The target was a DUF4365 domain-containing protein from Cyanophyceae, and the sequence used may represent a single domain of it. The site was a helical surface rich in aromatic and aliphatic side chains, together with a neighbouring loop. The binder was a nanobody (VHH). Nothing was measured in the laboratory: every structure and outcome described here came from computational prediction.

Target sequence: MENKSCFHWIVRNNFDDADFWLVNKGSLKDLGNPVKQFQPYYTGLKCPVLILPEYGYYLCVYFQQIGVWRKYAIGATNYQSLRITDIRRIFNELSQQHSMQYNGGINVKITY

Starting nanobody: QVQLQESGGGLVQAGGSLRLSCAASGTTSGFFIMGWYRQAPGKERELVASIFYGGLAFYADSVKGRFTISRDNAKNTVYLQMNSLKPEDTAVYYCAVLRLVTGERVRFYSYWGQGTQVTVSS

This is the structural model for those sequences.
């Protein structure tokens, strides 16, 4: 099985078949929030085959809380956005870790 | 430099209770996952319970209904309430945590405590 199919996150806009979506425009406090309702312009995420969508959702809650997305925000003071290319870059980094470093050595349940 | 301080282990009679604590220092960011593992003599280390930043928890089947994991994000501390203890719960209990570090690359780092002995006598 190729690395891409087992540990790769799929990141697309207009992605109604995603596991969940990230808010990618609005106020800074909302950018990167995961939501469970499809919108064509939100960035959708489909977790790697070996990762529970529930783990992925809480990972994104954590990312937002610790400020991962703040440096990628672009736009005017009262209207900011996240580009899909920046979102994809972050999840490509995670794809490498999943295939190479089994959750940083902590044996937590990340699959069913 | 993350440091973990475990406490609360000891000797207890079967049916008793203990509460383990693990305080993390050396970072201002929170942890994605905090958890407890145990290792009995001659056995492999096994997951007991883990808890996400948002509060979602997972338990080994052998402890469900008896143990409760919780975390205090303000104190970077994880707790394990162990009720209805059995002799087979005897083990060294290890705290473990997982956090994200951001920079040029995004990486997860894990940290382990030194362990605390729990002994349950019949």
């Amino acid at each position: 099985m190729e690395n891409k199919s087992c540990f790769h996150w799929i990141v697309r806009n207009n992605f109604d078949d995603a596991d969940f979506w990230l808010v990618n425009k609005g106020s800074l406090k909302d950018l990167g929030n995961p939501v469970k309702q499809f919108q064509p312009y939100y960035t959708g995420l489909k977790c790697p085959v070996l990762i529970l969508p529930e783990y992925g959702y809480y990972l994104c809650v954590y990312f937002q809380q610790i400020g991962v997305w703040r440096k990628y925000a672009i736009g005017a003071t009262n209207y900011q956005s996240l580009r899909i290319t920046d979102i994809r870059r972050i999840f490509n980094e995670l794809s490498q870790q999943h295939s190479m470093q089994y959750n940083g050595g902590i044996n937590v349940k990340i699959t069913y | 430099q993350v440091q973990l301080q475990e406490s609360g282990g000891g000797l207890v009679q079967a049916g008793g209770s203990l509460r383990l604590s693990c305080a993390a220092s050396g970072t201002t960011s929170g942890f994605f996952i905090m958890g407890w593992y145990r290792q009995a003599p001659g056995k492999e280390r096994e997951l007991v319970a883990s808890i996400f930043y948002g509060g979602l928890a997972f338990y080994a089947d052998s402890v469900k209904g008896r143990f409760t994991i919780s975390r205090d994000n303000a104190k970077n501390t994880v707790y394990l309430q162990m009720n209805s203890l059995k002799p087979e719960d005897t083990a060294v209990y290890y705290c473990a945590v997982l956090r994200l570090v951001t920079g040029e690359r995004v990486r997860f780092y894990s940290y382990w405590g030194q362990g605390t002995q729990v002994t349950v006598s019949s």

Residues were numbered sequentially along each chain, not by an antibody scheme. In the starting model, CDR1 residue F32 lay against target Y58, L59 and Y62, while F52, Y53 and L56 of CDR2 covered the target helix from E54 to Q65. In CDR3, L100 met target Y62, F63 and I66, and V106 and F108 reached target I90 and L94, respectively. This design was the first reference. Each variant was made from the current reference and replaced it only if it ranked better.

The first variant combined G to D at position 54 with R to G at position 107, and it ranked worse. Nanobody G54 had grazed target Y58, and R107 had rested on target Q97. The variant could not be placed reliably, so its contacts were unknown. Glycine may have removed useful packing and loosened CDR3, but the aspartate could also have contributed.

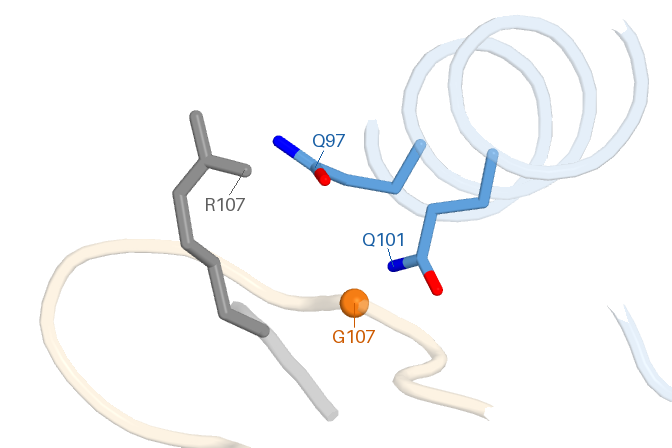
The R to G mutation at position 107, with the old side chain in gray, the new residue in orange, and target Q97 and Q101 in blue. Each close-up shows one of several predicted models, with close polar atoms joined by dashes; only those that persist from model to model count as bonds in the text.

With L to M at position 56 and V to A at position 106, predicted binding was much weaker. Nanobody L56 had lain against target E54 and Y58, while V106 had touched target I90 and made a backbone hydrogen bond to Q97. No dependable pose emerged. Alanine offers less nonpolar surface than valine and methionine is more flexible than leucine, so either patch might have suffered.

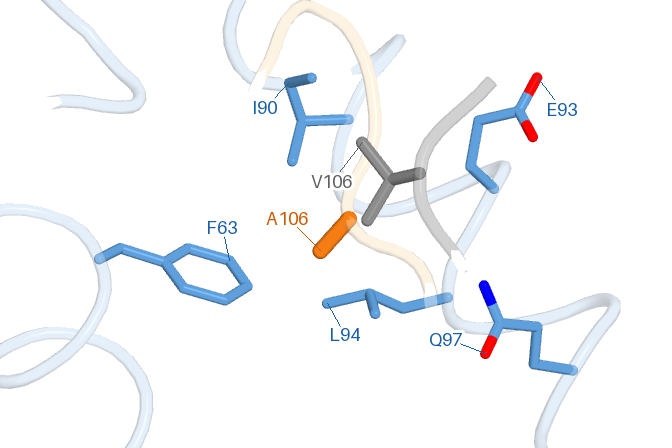
The V to A mutation at position 106, overlaid on the reference pose beside target I90, L94 and Q97.

The pairing of F to L at position 32 and F to P at position 58 ranked better. Nanobody L32 kept the contacts with target L59 and Y62 but gave up target Y58. The proline lightly brushed target Y55 and G104, where phenylalanine had made no consistent contact. Elsewhere, nanobody L56 gained target Y55, and R105 stopped packing against target E93. Smaller side chains may have let CDR1 and CDR2 settle more comfortably, although neither mutation was tested alone. Both entered the reference.

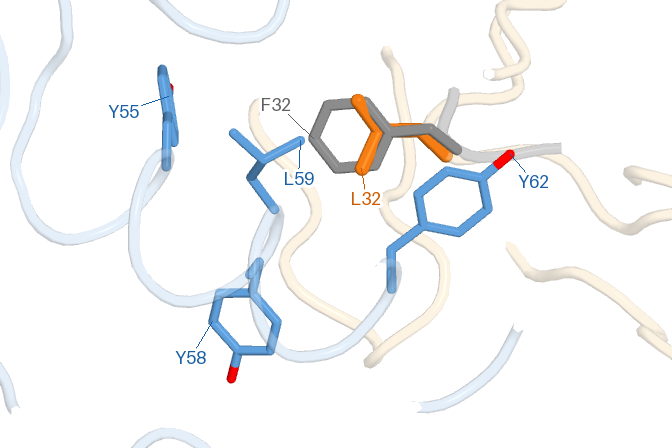
The F to L mutation at position 32, with target Y55, Y58, L59 and Y62.

Changing L to M at position 32 and Y to D at position 109 was predicted to be very damaging. Nanobody L32 had contacted target L59 and Y62, and Y109 had leaned on target I110. The new binding mode was uncertain. Putting a carboxylate beside an isoleucine was one plausible cost, which could not be separated from that of the methionine.

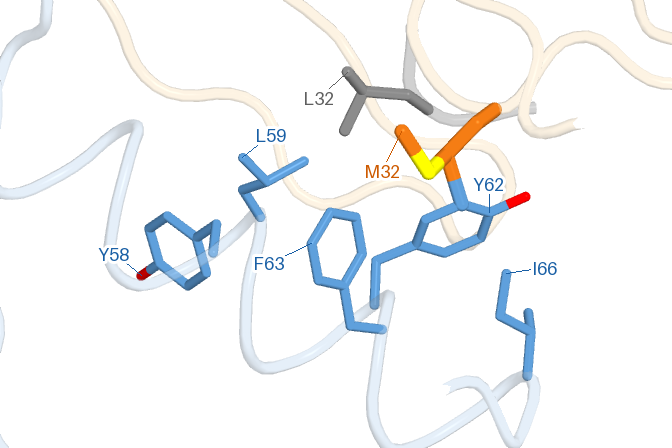
The L to M mutation at position 32, near target L59, Y62 and F63.

A variant carrying I to A at position 33, F to Y at position 52 and G to R at position 54 ranked far worse. Nanobody I33 had met target I106, and F52 had fitted against target Y55, Y58 and G104. Lost packing, an added hydroxyl and a bulky charge were all possible causes, and there was no trustworthy structure to distinguish them.

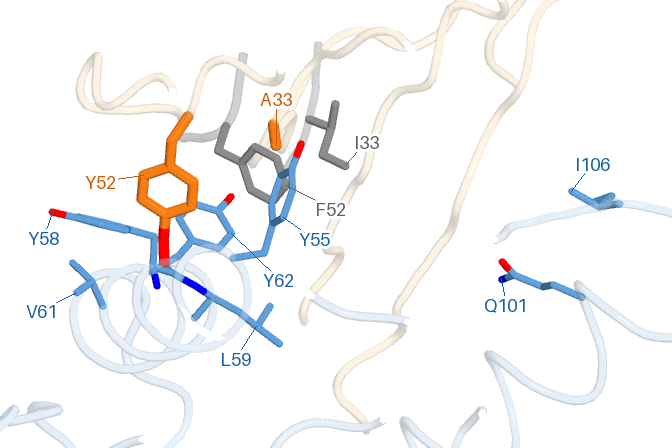
The mutations F to Y at position 52 and I to A at position 33, with target Y55, Y58 and I106.

Together, F to V at position 31, F to S at position 52 and L to S at position 100 gave a much poorer predicted binder. Nanobody F31 had only skimmed target Y62, but F52 and L100 had covered much of the hydrophobic surface from target Y55 to I66. The complex could not be modelled with confidence. Small, polar serines probably made poor substitutes on such a surface.

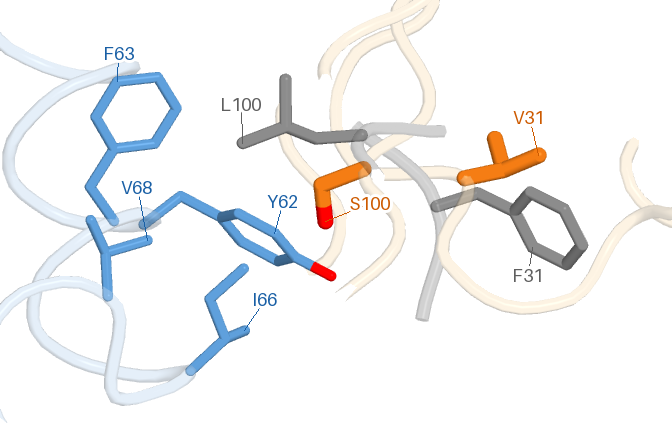
The mutations L to S at position 100 and F to V at position 31, with target Y62, F63 and I66.

Predicted binding was much weaker after a further set of changes was modelled.

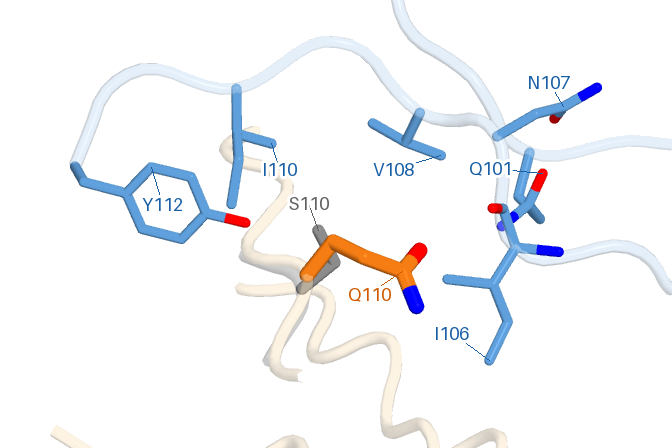
The S to Q mutation at position 110, overlaid on the reference pose near target I106, V108, I110 and Y112.

That set was F to A at position 31, G to V at position 54 and S to Q at position 110, whose original residues had made only glancing contacts, with target Y62, Y58 and the stretch from I106 to Y112, respectively. No reliable pose was found, and those light contacts did not explain so large a loss.

Mutating G to N at position 30 and Y to K at position 53 was predicted to be highly damaging. Nanobody G30 had formed a backbone hydrogen bond to target Y62, while Y53 had packed against target Y62 and Q65 and hydrogen-bonded to the latter. The variant's placement was unresolved. Lysine presumably could not reproduce the flat packing surface of the ring, though the asparagine may also have mattered.

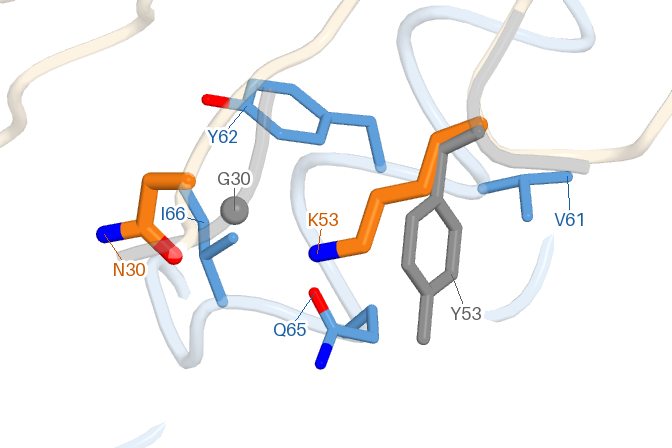
The mutations Y to K at position 53 and G to N at position 30, overlaid on the reference pose beside target Y62 and Q65.

The combination of Y to F at position 53, G to F at position 54 and Y to W at position 109 ranked far worse. It removed the hydroxyl from a residue that had bonded to target Q65, and added bulk near target Y58 and I110. Again no credible pose resulted. Every replacement of nanobody G54 had accompanied a loss, suggesting a need for glycine's small size or backbone freedom, but none had been made alone.

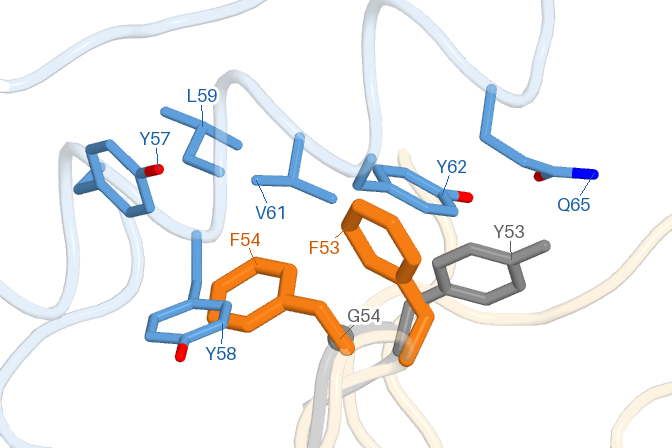
The mutations Y to F at position 53 and G to F at position 54, overlaid on the reference pose with target Y58, Y62 and Q65.

With I to W at position 33 and V to L at position 106, predicted binding was stronger. The pose shifted. Whereas nanobody I33 had touched target I106, W33 lay against target Y102 and G104 and hydrogen-bonded to the backbone of Q101. Nanobody L106 packed against target I90, E93 and L94, keeping a backbone hydrogen bond to E93 but not the one to Q97. Nanobody L32, F52 and P58 gained target Y102, N103 and I106, respectively, while framework Y37 lost target I106. The indole's broad face and hydrogen bond donor seemed to suit the loop, and leucine's longer reach the helix. Both mutations were carried forward, their separate contributions unknown.

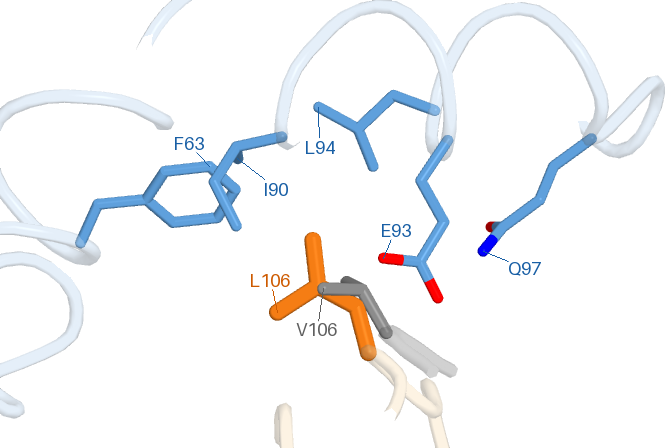
The V to L mutation at position 106, with target I90, E93, L94 and Q97.

Introducing G to N at position 30 and L to A at position 56 produced a poorer predicted binder. Nanobody N30 kept the backbone bond to target Y62 and added a hydrogen bond to Q65, but A56 retained only target Y55, losing E54 and Y58. The pose moved, and nanobody W33 traded its links to target Q101 and G104 for contact with I110. The new interactions apparently did not repay those lost.

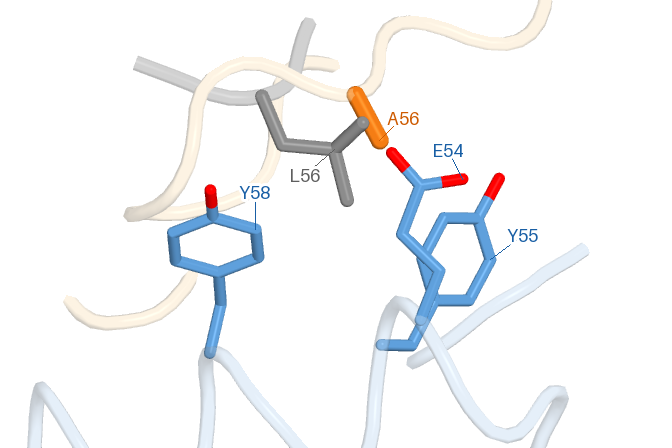
The L to A mutation at position 56, with target E54, Y55 and Y58.

When G to N at position 30 was paired with L to Y at position 98, the variant ranked far worse. Nanobody N30 preserved the backbone bond to target Y62. However, L98 had rested against target Q101 and Y102, and tyrosine found no stable partner. Nanobody L32, W33 and F52 also lost interactions with target Y102, Q101 and N103, respectively, suggesting that the fit along this stretch had been disturbed.

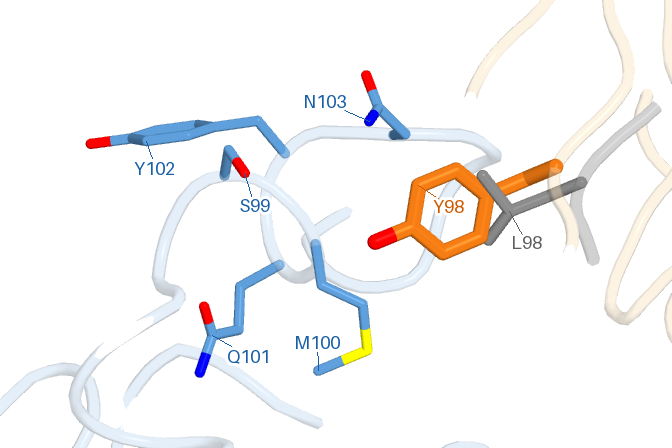
The L to Y mutation at position 98, near target M100, Q101 and Y102.

Combining Y to F at position 53 with L to Y at position 98 weakened predicted binding. Nanobody F53 met target V61, Y62 and Q65, just as tyrosine had. This time Y98 contacted target M100 and Q101 and bonded to the Q101 backbone, while nanobody W33 lost its own bond there and L32 and F108 lost target Y102. Both Y98 variants thus sacrificed the W33 hydrogen bond, hinting that the larger residue interfered with its neighbours even when it made contacts itself.

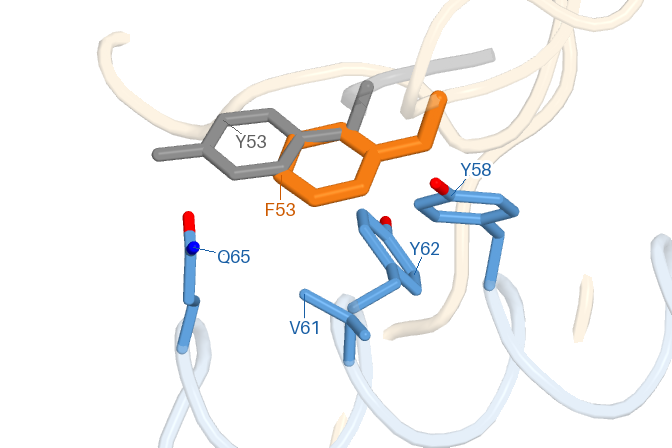
The Y to F mutation at position 53, with target V61, Y62 and Q65.

A set of CDR3 mutations, G to V at position 103, R to S at position 105 and Y to K at position 109, was predicted to be advantageous. Nanobody V103 packed against target V68, replacing glycine's backbone bond to target K71, and that lysine now formed a salt bridge with nanobody E104. Nanobody R105 had scarcely reached target E93, whereas S105 made a backbone hydrogen bond to target Q97. Position 109 had no persistent contact before or after. Nanobody F108 took over target F63 from L100, while L98 and T102 lost target Y102 and V68, respectively. The gain may have reflected a better match of nonpolar and charged partners across CDR3. All three mutations joined the reference.

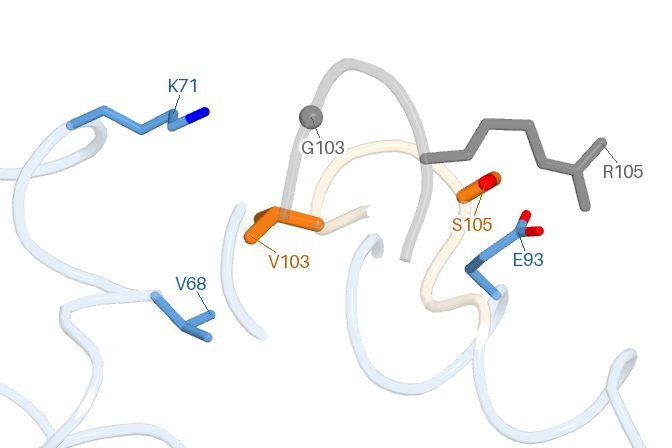
The mutations R to S at position 105 and G to V at position 103, with target V68, K71 and E93.

The variant with P to F at position 58 and L to F at position 100 was a much poorer predicted binder. Nanobody F58 brushed target L52 instead of Y55 and I106. Nanobody F100 kept leucine's contacts and added target F63, but L56 lost target Y58 and E104 lost its salt bridge to target K71. Accommodating the rings may have cost more elsewhere than it gained locally.

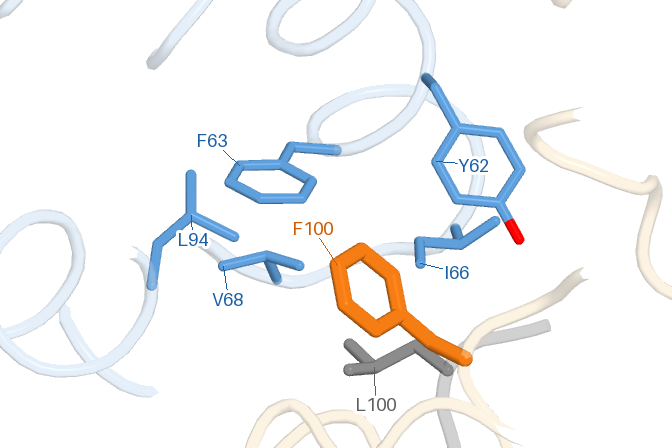
The L to F mutation at position 100, with target Y62, F63 and I66.

After L to P at position 100 and V to L at position 103, predicted binding was far weaker. Nanobody P100 still touched target Y62 and I66 but lacked the backbone hydrogen bond to Y62, consistent with proline having no amide hydrogen. Nanobody L103 met target I66 instead of V68. The pose shifted, and despite new contacts for nanobody L106 and F108, the salt bridge disappeared, as did CDR2 interactions with target N103 and G104.

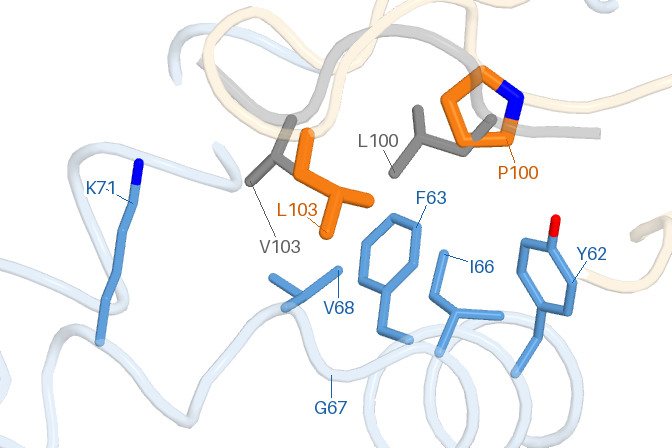
The mutations L to P at position 100 and V to L at position 103, with target Y62, I66, V68 and K71.

Changing L to Y at position 32 and L to W at position 100 gave a variant that ranked far worse. Both residues kept their earlier contacts. Nanobody Y32 added target M100 and a hydrogen bond to the Y55 backbone, and W100 added target F63 and L94. Yet the nanobody shifted, with W33 and S50 losing target G104 and F52 losing target Y58. The larger rings plausibly displaced other parts of the interface.

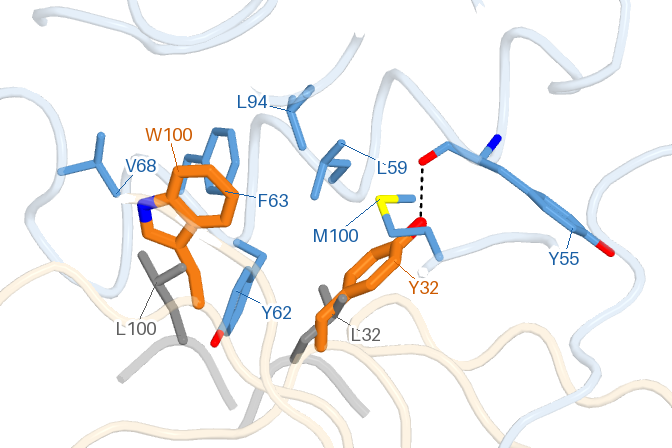
The mutations L to W at position 100 and L to Y at position 32, with target Y55, Y62, F63, L94 and M100.

The best design overall carried L32, W33, P58, V103, S105, L106 and K109. It ranked far better than the starting nanobody, and its interface was predicted with confidence.

Final nanobody: QVQLQESGGGLVQAGGSLRLSCAASGTTSGFLWMGWYRQAPGKERELVASIFYGGLAPYADSVKGRFTISRDNAKNTVYLQMNSLKPEDTAVYYCAVLRLVTVESLRFKSYWGQGTQVTVSS

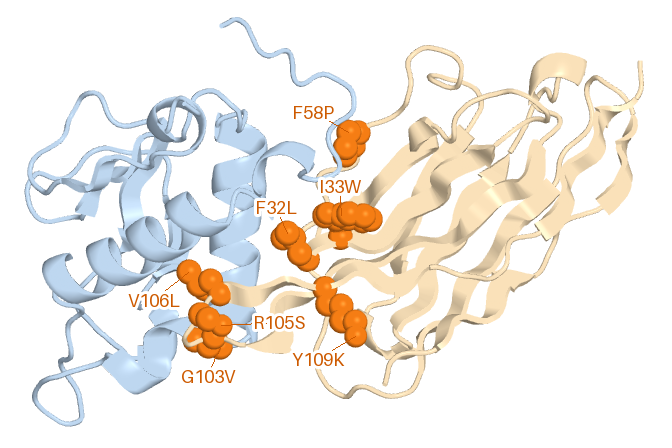
The final complex, with the target in pale blue, the nanobody in pale orange and side chains that differ from the start as orange spheres.

The predictions favored a binder that covered the target's hydrophobic helices while staying in touch with the adjacent loop. Leucines suited the centre: nanobody L32 against target L59 and Y62, L100 against target Y62 and I66, and L106 against target I90 and L94, supported by F108 against target L59 and F63. Aromatic F52 and Y53 and aliphatic L56 covered the target's E54 to Q65 stretch, while W33 and S50 engaged target G104. At the edge, the preferred design placed a compact valine at position 103 beside target V68 and an acidic residue at position 104 beside target K71. Backbone hydrogen bonds linked nanobody G30 and L100 to target Y62, and S105 to target Q97.

Because mutations always came in groups, the lessons for single positions remained inferences. The predictions disfavored variants that replaced nanobody G54, trimmed positions 33, 56 or 106 to alanine, or put serine at position 52, lysine at position 53, or serine or proline at position 100. They also disfavored large rings at positions 32, 98 and 100, where any added local contacts tended to come with losses elsewhere in the interface.